# An antibody Fv against copper-exporting P-type ATPase A

Copper-exporting P-type ATPase A is a bacterial pump that removes copper from the cytoplasm. The target was a small portion of this protein, and the site comprised a glycine-rich loop, the helix following it, and the neighbouring strands with a short helical turn.

Target sequence: MTTYRINGMGCEGCASTVKERLSKVEGVKEVAVDFAGSKATIEMTKEVPLSALQKALEGTSYSITK

Starting Fv: VH: QVQLVQSGAEVKKPGASVKVSCKASGYTFEDGLINWMRQAPGQGLEWMGWIDPGNGETTYADKFQGRVTFTLDTSISTAYMELSRLRSDDTAVYYCARLGADPEAPAKVYWGQGTLVTVSS VL: DVVMTQSPLSLPVTLGQPASISCRSSQSLSDSEGTNFLHWYLQKPGQSPQLLIYLASNRESGVPDRFSGSGSGTDFTLKISRVEAEDVGVYYCMQAFQEPLTFGQGTKLEIK

This is the structural model for those sequences.
């Protein structure tokens, strides 16, 4: 499991959107989003590059960094 | 305990600027967004945007884009809201607020005490 | 933007009687798991808003059990089973589903 910083989450529903988008990335098994901590913890079934996670958030105001 | 303390009331002329401070304590300042809201006399609450003390990122509500600036001084755990080109309809109580400061109560909002800004010609 | 509409805007009530406040949103506030991102606040005269009900139906710590929230999707209700003098103030619903965060117009509760 790997923890990432999620930038731009200004609402609780924003966290739900991030969870849904990241969950659609191939190789992602489970996503837990910590709204208060601005973090997502991602369980992966294979190596998933940061760029694939970043692409899942394109078109939103959110970004993911390590 | 989480506490937000704002600067005192201000009286301004139309066309001036005002800068309201919000000093945070009781938590790690960099861990959570500072929201700004206002309430005109006898009116409801209006969200103005937020600033992220962790990275300096800001979001401004469309209505205030171009007139409002949020800044920080992390050395004193303080956020600032500056509103320029003031008009009489900017007369309001301005609040800073922190959403999600407690991971076990993410809906809990900690409000500053409010800063009355009066704009009179 | 999500428009939040409250009714009534003015709510005179007799002490000890029930009160009910409606809040409607211009779009659903529910995520795919059924969580409703709708909060209720009370702003007492001269004070900052205080949280009463979060996620539509959960009572915040320290809030009397005469306050309850219900509803889902676009329709939400705050109820006070027996109004007390300390309940005077303006009640706001707020959506936290998406930015910008938006509030209802407020419902002013007064003792008549």
């Amino acid at each position: 499991m790997t923890t990432y910083r999620i930038n731009g989450m200004g609402c609780e529903g924003c966290a739900s959107t991030v969870k849904e988008r990241l969950s659609k990335v191939e190789g992602v098994k489970e996503v837990a989003v910590d709204f208060a901590g601005s973090k997502a913890t991602i369980e992966m079934t294979k190596e998933v590059p940061l760029s694939a996670l970043q692409k899942a958030l394109e078109g939103t105001s959110y970004s993911i960094t390590k | 305990q989480v506490q937000l303390v704002q600067s005192g009331a201000e009286v301004k002329k139309p066309g001036a600027s005002v800068k309201v401070s919000c000093k945070a304590s009781g938590y790690t300042f960099e861990d959570g967004l500072i929201n700004w809201m206002r309430q005109a006399p006898g009116q409801g609450l209006e969200w103005m945007g937020w600033i992220d003390p962790g990275n300096g990122e800001t979001t401004y509500a469309d209505k205030f884009q171009g007139r409002v600036t949020f800044t920080l001084d992390t050395s004193i755990s303080t956020a600032y809201m500056e509103l320029s080109r003031l008009r009489s309809d900017d007369t309001a109580v301005y609040y800073c607020a922190r959403l999600g400061a407690d991971p076990e109560a993410p809906a809990k909002v900690y409000w500053g005490q409010g800063t009355l800004v009066t704009v009179s010609s | 933007d999500v428009v939040m509409t409250q009714s009534p805007l003015s709510l005179p009530v007799t002490l000890g009687q029930p009160a009910s406040i409606s809040c409607r949103s211009s779009q659903s506030l529910s995520d795919s798991e059924g969580t409703n991102f709708l909060h209720w606040y009370l702003q007492k005269p001269g004070q900052s808003p205080q949280l009463l009900i979060y996620l539509a139906s959960n009572r915040e710590s320290g809030v009397p059990d005469r306050f309850s929230g219900s509803g889902s999707g676009t329709d939400f209700t705050l109820k006070i089973s027996r109004v007390e003098a300390e309940d005077v103030g303006v009640y706001y619903c707020m959506q936290a589903f998406q930015e910008p965060l938006t509030f209802g117009q407020g419902t002013k509760l007064e003792i008549k």

HC and LC denote the binder's heavy and light chains, each numbered sequentially rather than by an antibody scheme. All structures and binding outcomes here were computed, not measured. Each mutant was compared with the parent, meaning the best design up to that point.

## The LC loops on the helix and the HC rim

For LC F37R, the predicted binding verdict was unfavorable. In CDR-L1, Phe37 had rested against target Glu12, Gly13 and Ser16, whereas the arginine mutant could not be placed reliably. A flat ring may have suited the shallow surface around that glycine better than a long, cationic side chain.

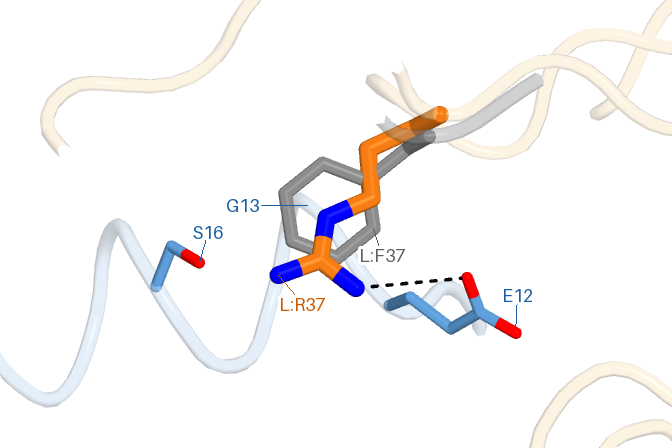
LC F37R beside target Glu12, Gly13 and Ser16, with the old side chain gray, the new one orange and the target's residues blue. Only one of the repeated predictions is pictured each time, with dashes for its possible hydrogen bonds; the text counts only contacts that most of the models share.

For modelled binding, HC E57Q with LC S30A was neutral. HC residue 57 only grazed target Asn7 and Gly8, as either acid or amide, and LC residue 30 made no lasting contact in either form. The parent was retained.

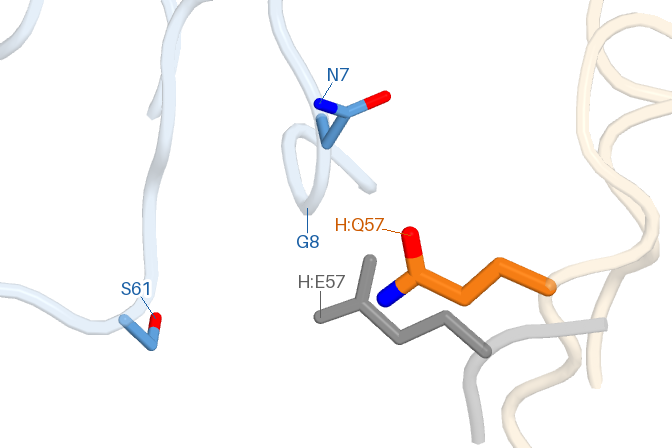
HC E57Q with target Asn7, Gly8 and Ser61.

After LC D31Q and F97N, the binder was expected to bind as before. LC Asp31 had packed against target Ser16 and hydrogen-bonded to it, while glutamine merely brushed Gly13 and Ser16, suggesting that the bond was dispensable. LC residue 97 stayed at the fringe of target Cys11, Gly13 and Cys14.

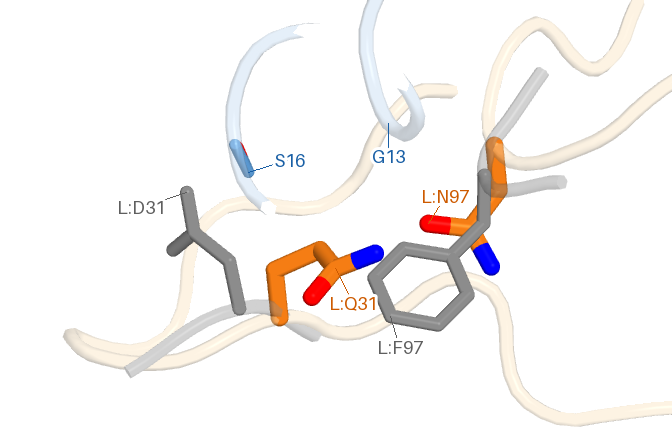
LC F97N and D31Q with target Gly13 and Ser16.

The LC F37I and Q98W swaps seemed to hurt predicted binding. The parent's LC Phe37 had covered the start of the target helix, and LC Gln98 had just reached target Cys11, but the mutant had no dependable binding geometry. Either the lost ring or the added bulk could have been responsible.

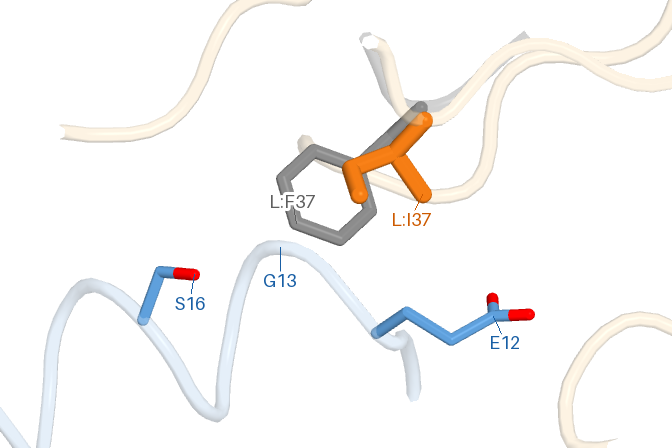
LC F37I laid onto the parent's pose, with target Glu12, Gly13 and Ser16.

## Around the glycine-rich loop and the start of the helix

The swap HC L99V was made, and the computed outcome was essentially no change. Leucine had skimmed target Gly10 and Glu12, whereas valine packed against Phe35. HC Asp31 gained a backbone hydrogen bond to target Ser38, and HC Leu33 met target Gly8, without evident net benefit.

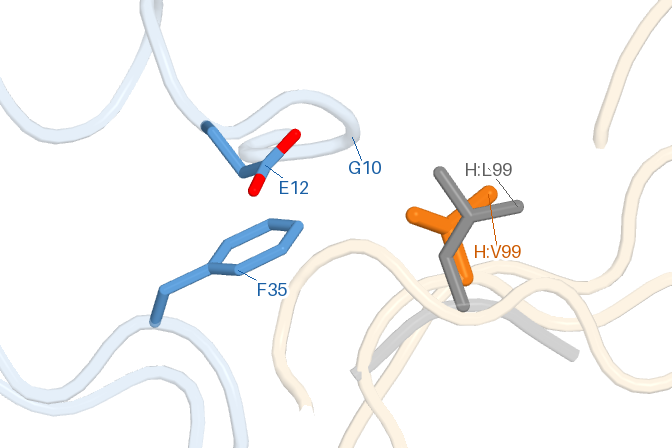
HC L99V with target Gly10, Glu12 and Phe35.

For LC F37E with F97S, the predicted verdict was neutral. LC Glu37 still packed against target Glu12, despite their like charges, and LC residue 97 remained marginal. New hydrogen bonds joined the HC Asp31 backbone to target Ser38 and HC Asp52 to the target Gly8 backbone, perhaps offsetting the repulsion. In this pairing, at least, a ring at LC position 37 was not required.

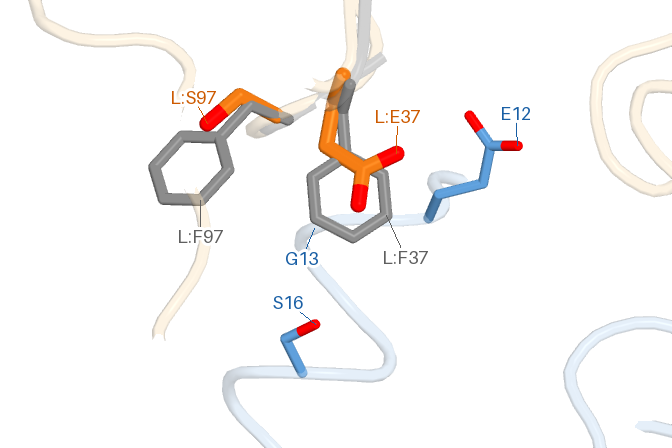
LC F37E and F97S with target Glu12, Gly13 and Ser16.

In terms of computed binding, HC L33N was neutral. Leucine's packing against target Gly10 gave way to a hydrogen bond with the Met9 backbone, and LC Glu99 gained packing against target Cys11. The loop's exposed main chain apparently accepted either a nonpolar or a polar partner.

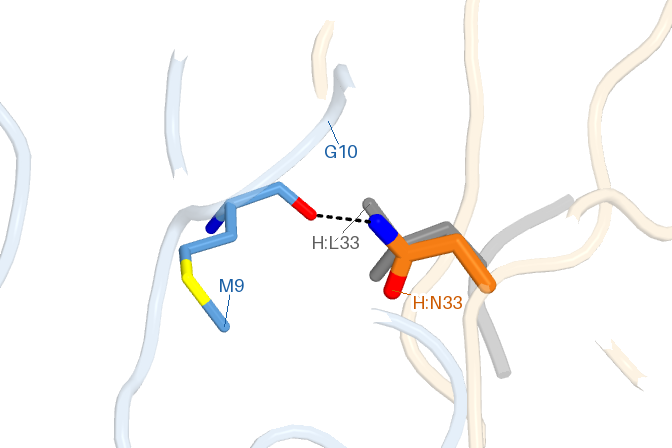
HC L33N with target Met9 and Gly10.

After HC G100P and LC L101V, the binder was predicted to bind more loosely. HC Gly100 had lain at the edge of target Phe35 and Ala36, and LC Leu101 had packed against target Cys11. The mutant's placement was uncertain. Proline may have constrained CDR-H3, or the shorter valine may have fallen short of the cysteine.

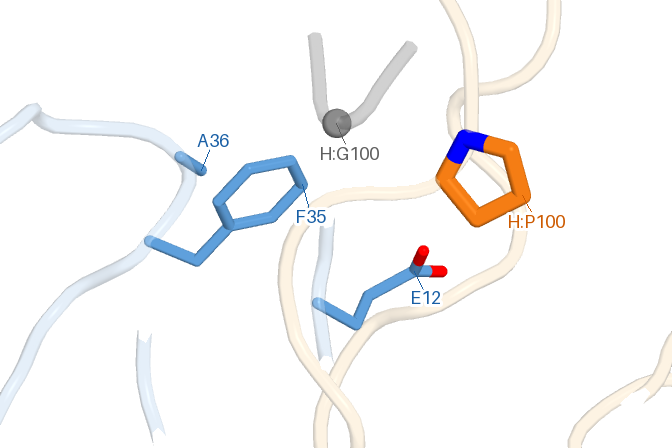
HC G100P superposed on the parent's pose, with target Glu12, Phe35 and Ala36.

The LC D31E swap seemed to do nothing to modelled affinity. The longer acid lost aspartate's hydrogen bond and packing with target Ser16 and approached the like-charged Glu20. LC Glu99 also lost its hydrogen bond to the target Gly10 backbone. The contacts did not explain why this was tolerated.

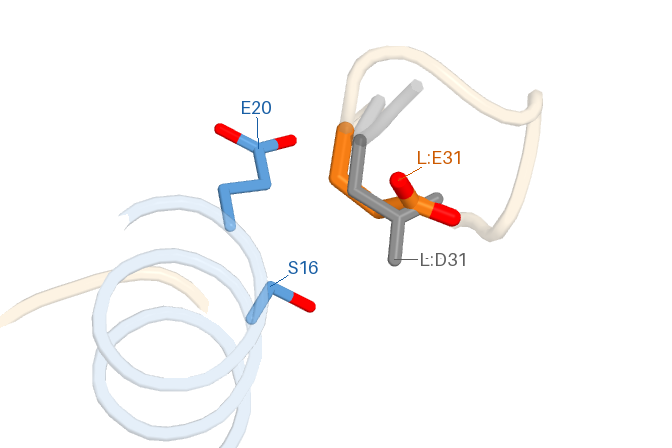
LC D31E with target Ser16 and Glu20.

LC F97M and Q98L were introduced together, and the predicted result was no appreciable change. Before and after, LC residue 97 lightly touched target Cys11, Gly13 and Cys14, and LC residue 98 grazed Cys11. LC Glu99 added packing against that cysteine, but the swapped side chains probably buried too little surface to matter.

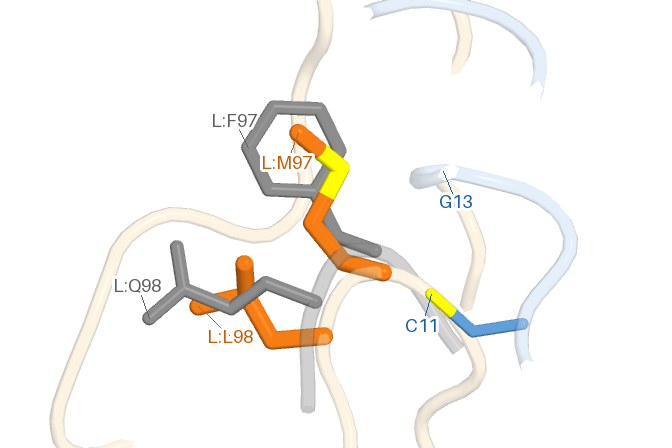
LC F97M and Q98L with target Cys11 and Gly13.

For HC R98N with LC A96F, the computed verdict was strongly unfavorable. HC Arg98 had only brushed target Ala36, but LC Ala96 had formed main-chain hydrogen bonds with the backbone of target Glu12 and Gly13. No reliable complex emerged for the mutant. Such bonds demand a close approach, which a phenyl ring could have blocked, although losing the arginine might also have unsettled CDR-H3.

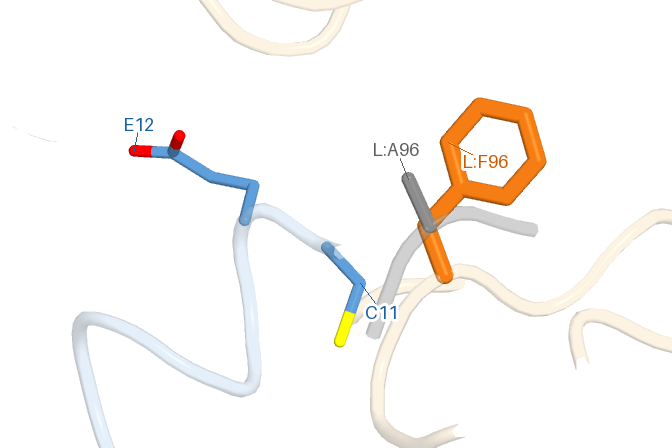
LC A96F with target Cys11 and Glu12.

## CDR-H2 and the target's first strand

For predicted binding, HC N55Q was neutral. A hydrogen bond to target Asn7 became a packing contact, and the HC Asp31 backbone gained a bond to target Ser38, plausibly an even trade. The starting design was still the parent.

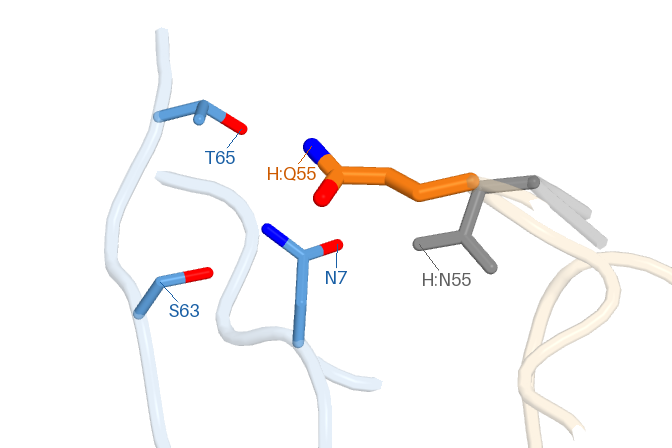
HC N55Q with target Asn7, Ser63 and Thr65.

After HC W50Y and E57Q, the binder was expected to bind tighter, and this mutant became the parent. HC Trp50 had packed against target Gly8 and HC Glu57 had grazed Asn7 and Gly8, yet neither replacement held a steady contact. Instead, HC Leu33 packed against target Gly8, HC Asp52 bonded to that glycine's backbone, and the HC Asp31 backbone bonded to target Ser38. The pair may have let neighbouring residues settle closer, though each of these contacts had also appeared in neutral mutants.

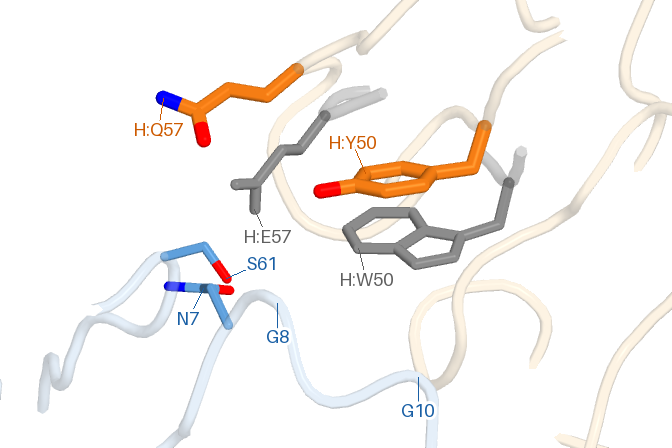
HC W50Y and E57Q with target Asn7, Gly8, Gly10 and Ser61.

The HC N55Y and LC A96S swaps seemed to hurt computed binding and were dropped. HC residue 55 exchanged a faint contact with target Asn7 for one with Arg5. LC Ser96 kept the main-chain bond to target Gly13 but lost that to Glu12, which also lost its bonds to LC His39 and the HC Ala107 backbone. A bond from HC Arg98 to the target Ala36 backbone disappeared too. The thinner network around Glu12 was a plausible cause, although neither swap was tested alone.

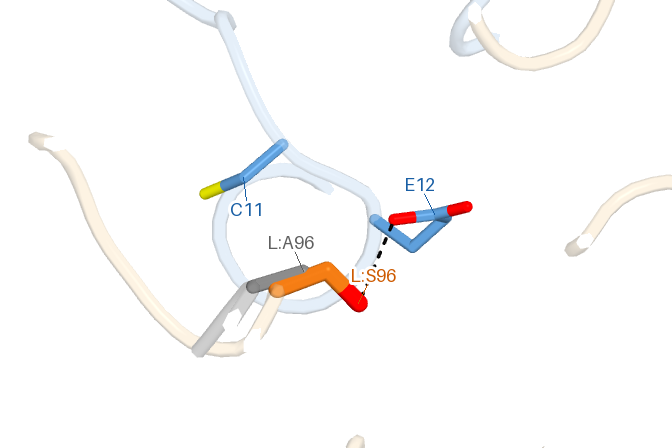
LC A96S with target Cys11 and Glu12.

## CDR-L2 and the flanks of the target loop

The swap LC E60A was made, and the predicted outcome was a large improvement, so it was carried forward. Neither side chain at this CDR-L2 position steadily touched the target. Elsewhere, HC Asp31 left target Arg5, Gly37 and Ser38 to pack and form a salt bridge with Lys39, while HC Tyr50 came to rest on target Gly10. Removing a negative charge might have acted at long range, but local contacts did not explain the gain.

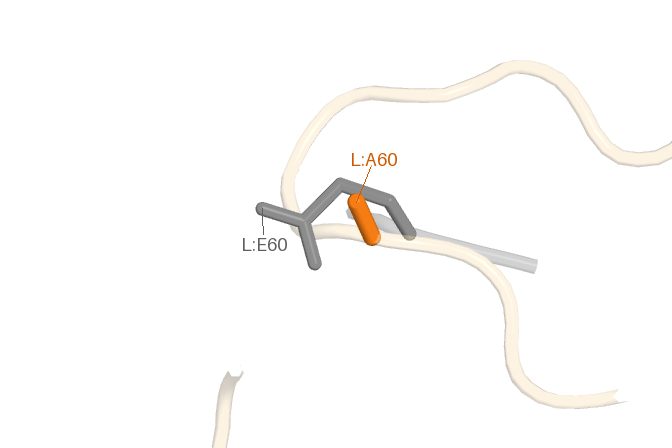
LC E60A with the old binder laid onto the new pose and no target residue near enough to draw.

For HC Y50W with LC F97H, the modelled verdict was favorable, and both swaps were kept. The restored tryptophan covered target Gly8 and Gly10, where tyrosine had covered only Gly10. In this parent, LC Phe97 had packed against target Gly13 and shared a main-chain bond with it, whereas histidine only skimmed Cys11, Gly13 and Cys14.

HC Ala101 gained packing against target Glu12. Against that, the salt bridge from HC Lys108 to target Asp34 was lost, as was packing by HC Asp31 on target Lys39 and by LC Glu99 on target Gly10. Mutants that removed and restored the tryptophan had both fared better, so either its effect depended on context or the accompanying swaps mattered.

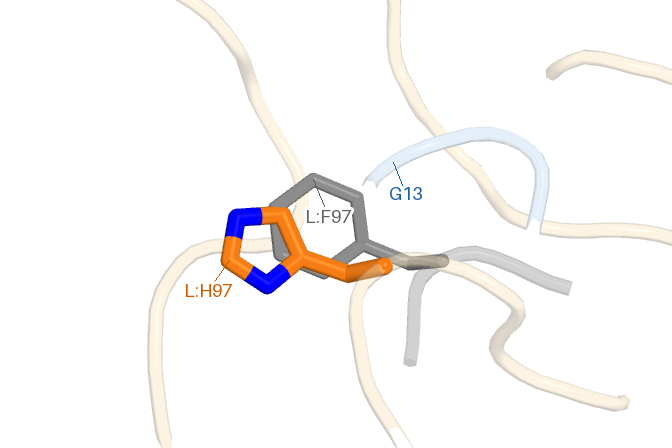
LC F97H with target Gly13.

## The interface as a whole

This last mutant was the best design overall, with far better predicted binding than the start and a confidently modelled interface. Its net swaps were HC E57Q, LC E60A and LC F97H.

Final Fv: VH: QVQLVQSGAEVKKPGASVKVSCKASGYTFEDGLINWMRQAPGQGLEWMGWIDPGNGQTTYADKFQGRVTFTLDTSISTAYMELSRLRSDDTAVYYCARLGADPEAPAKVYWGQGTLVTVSS VL: DVVMTQSPLSLPVTLGQPASISCRSSQSLSDSEGTNFLHWYLQKPGQSPQLLIYLASNRASGVPDRFSGSGSGTDFTLKISRVEAEDVGVYYCMQAHQEPLTFGQGTKLEIK

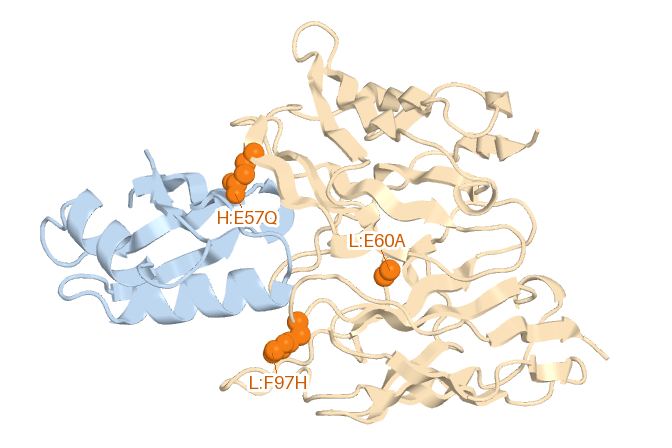
The final complex, with the target pale blue, the binder pale orange and the side chains that differ from the start as orange spheres.

The predictions favored a close fit at target Glu12 and Gly13. A small alanine at LC position 96 paired with their backbone, LC His39 and the HC Ala101 backbone hydrogen-bonded to Glu12, and LC Phe37 lay across the helix, beside the bond from LC Asp31 to target Ser16.

The favored HC surface put an aromatic ring at position 50 over the loop glycines, with the acids HC Asp52 and Asp31 opposite target Arg5 and Lys39. HC Asn55 bonded to target Asn7, and HC Arg98 to the target Ala36 backbone. Away from the contact surface, alanine was strongly preferred to glutamate at LC position 60, while at the rim LC positions 31 and 97 tolerated variety.

The predictions argued against arginine at LC position 37. From paired swaps only, they also suggested avoiding isoleucine there, proline at HC position 100, a shorter side chain at LC position 101, and enlargement of LC Ala96.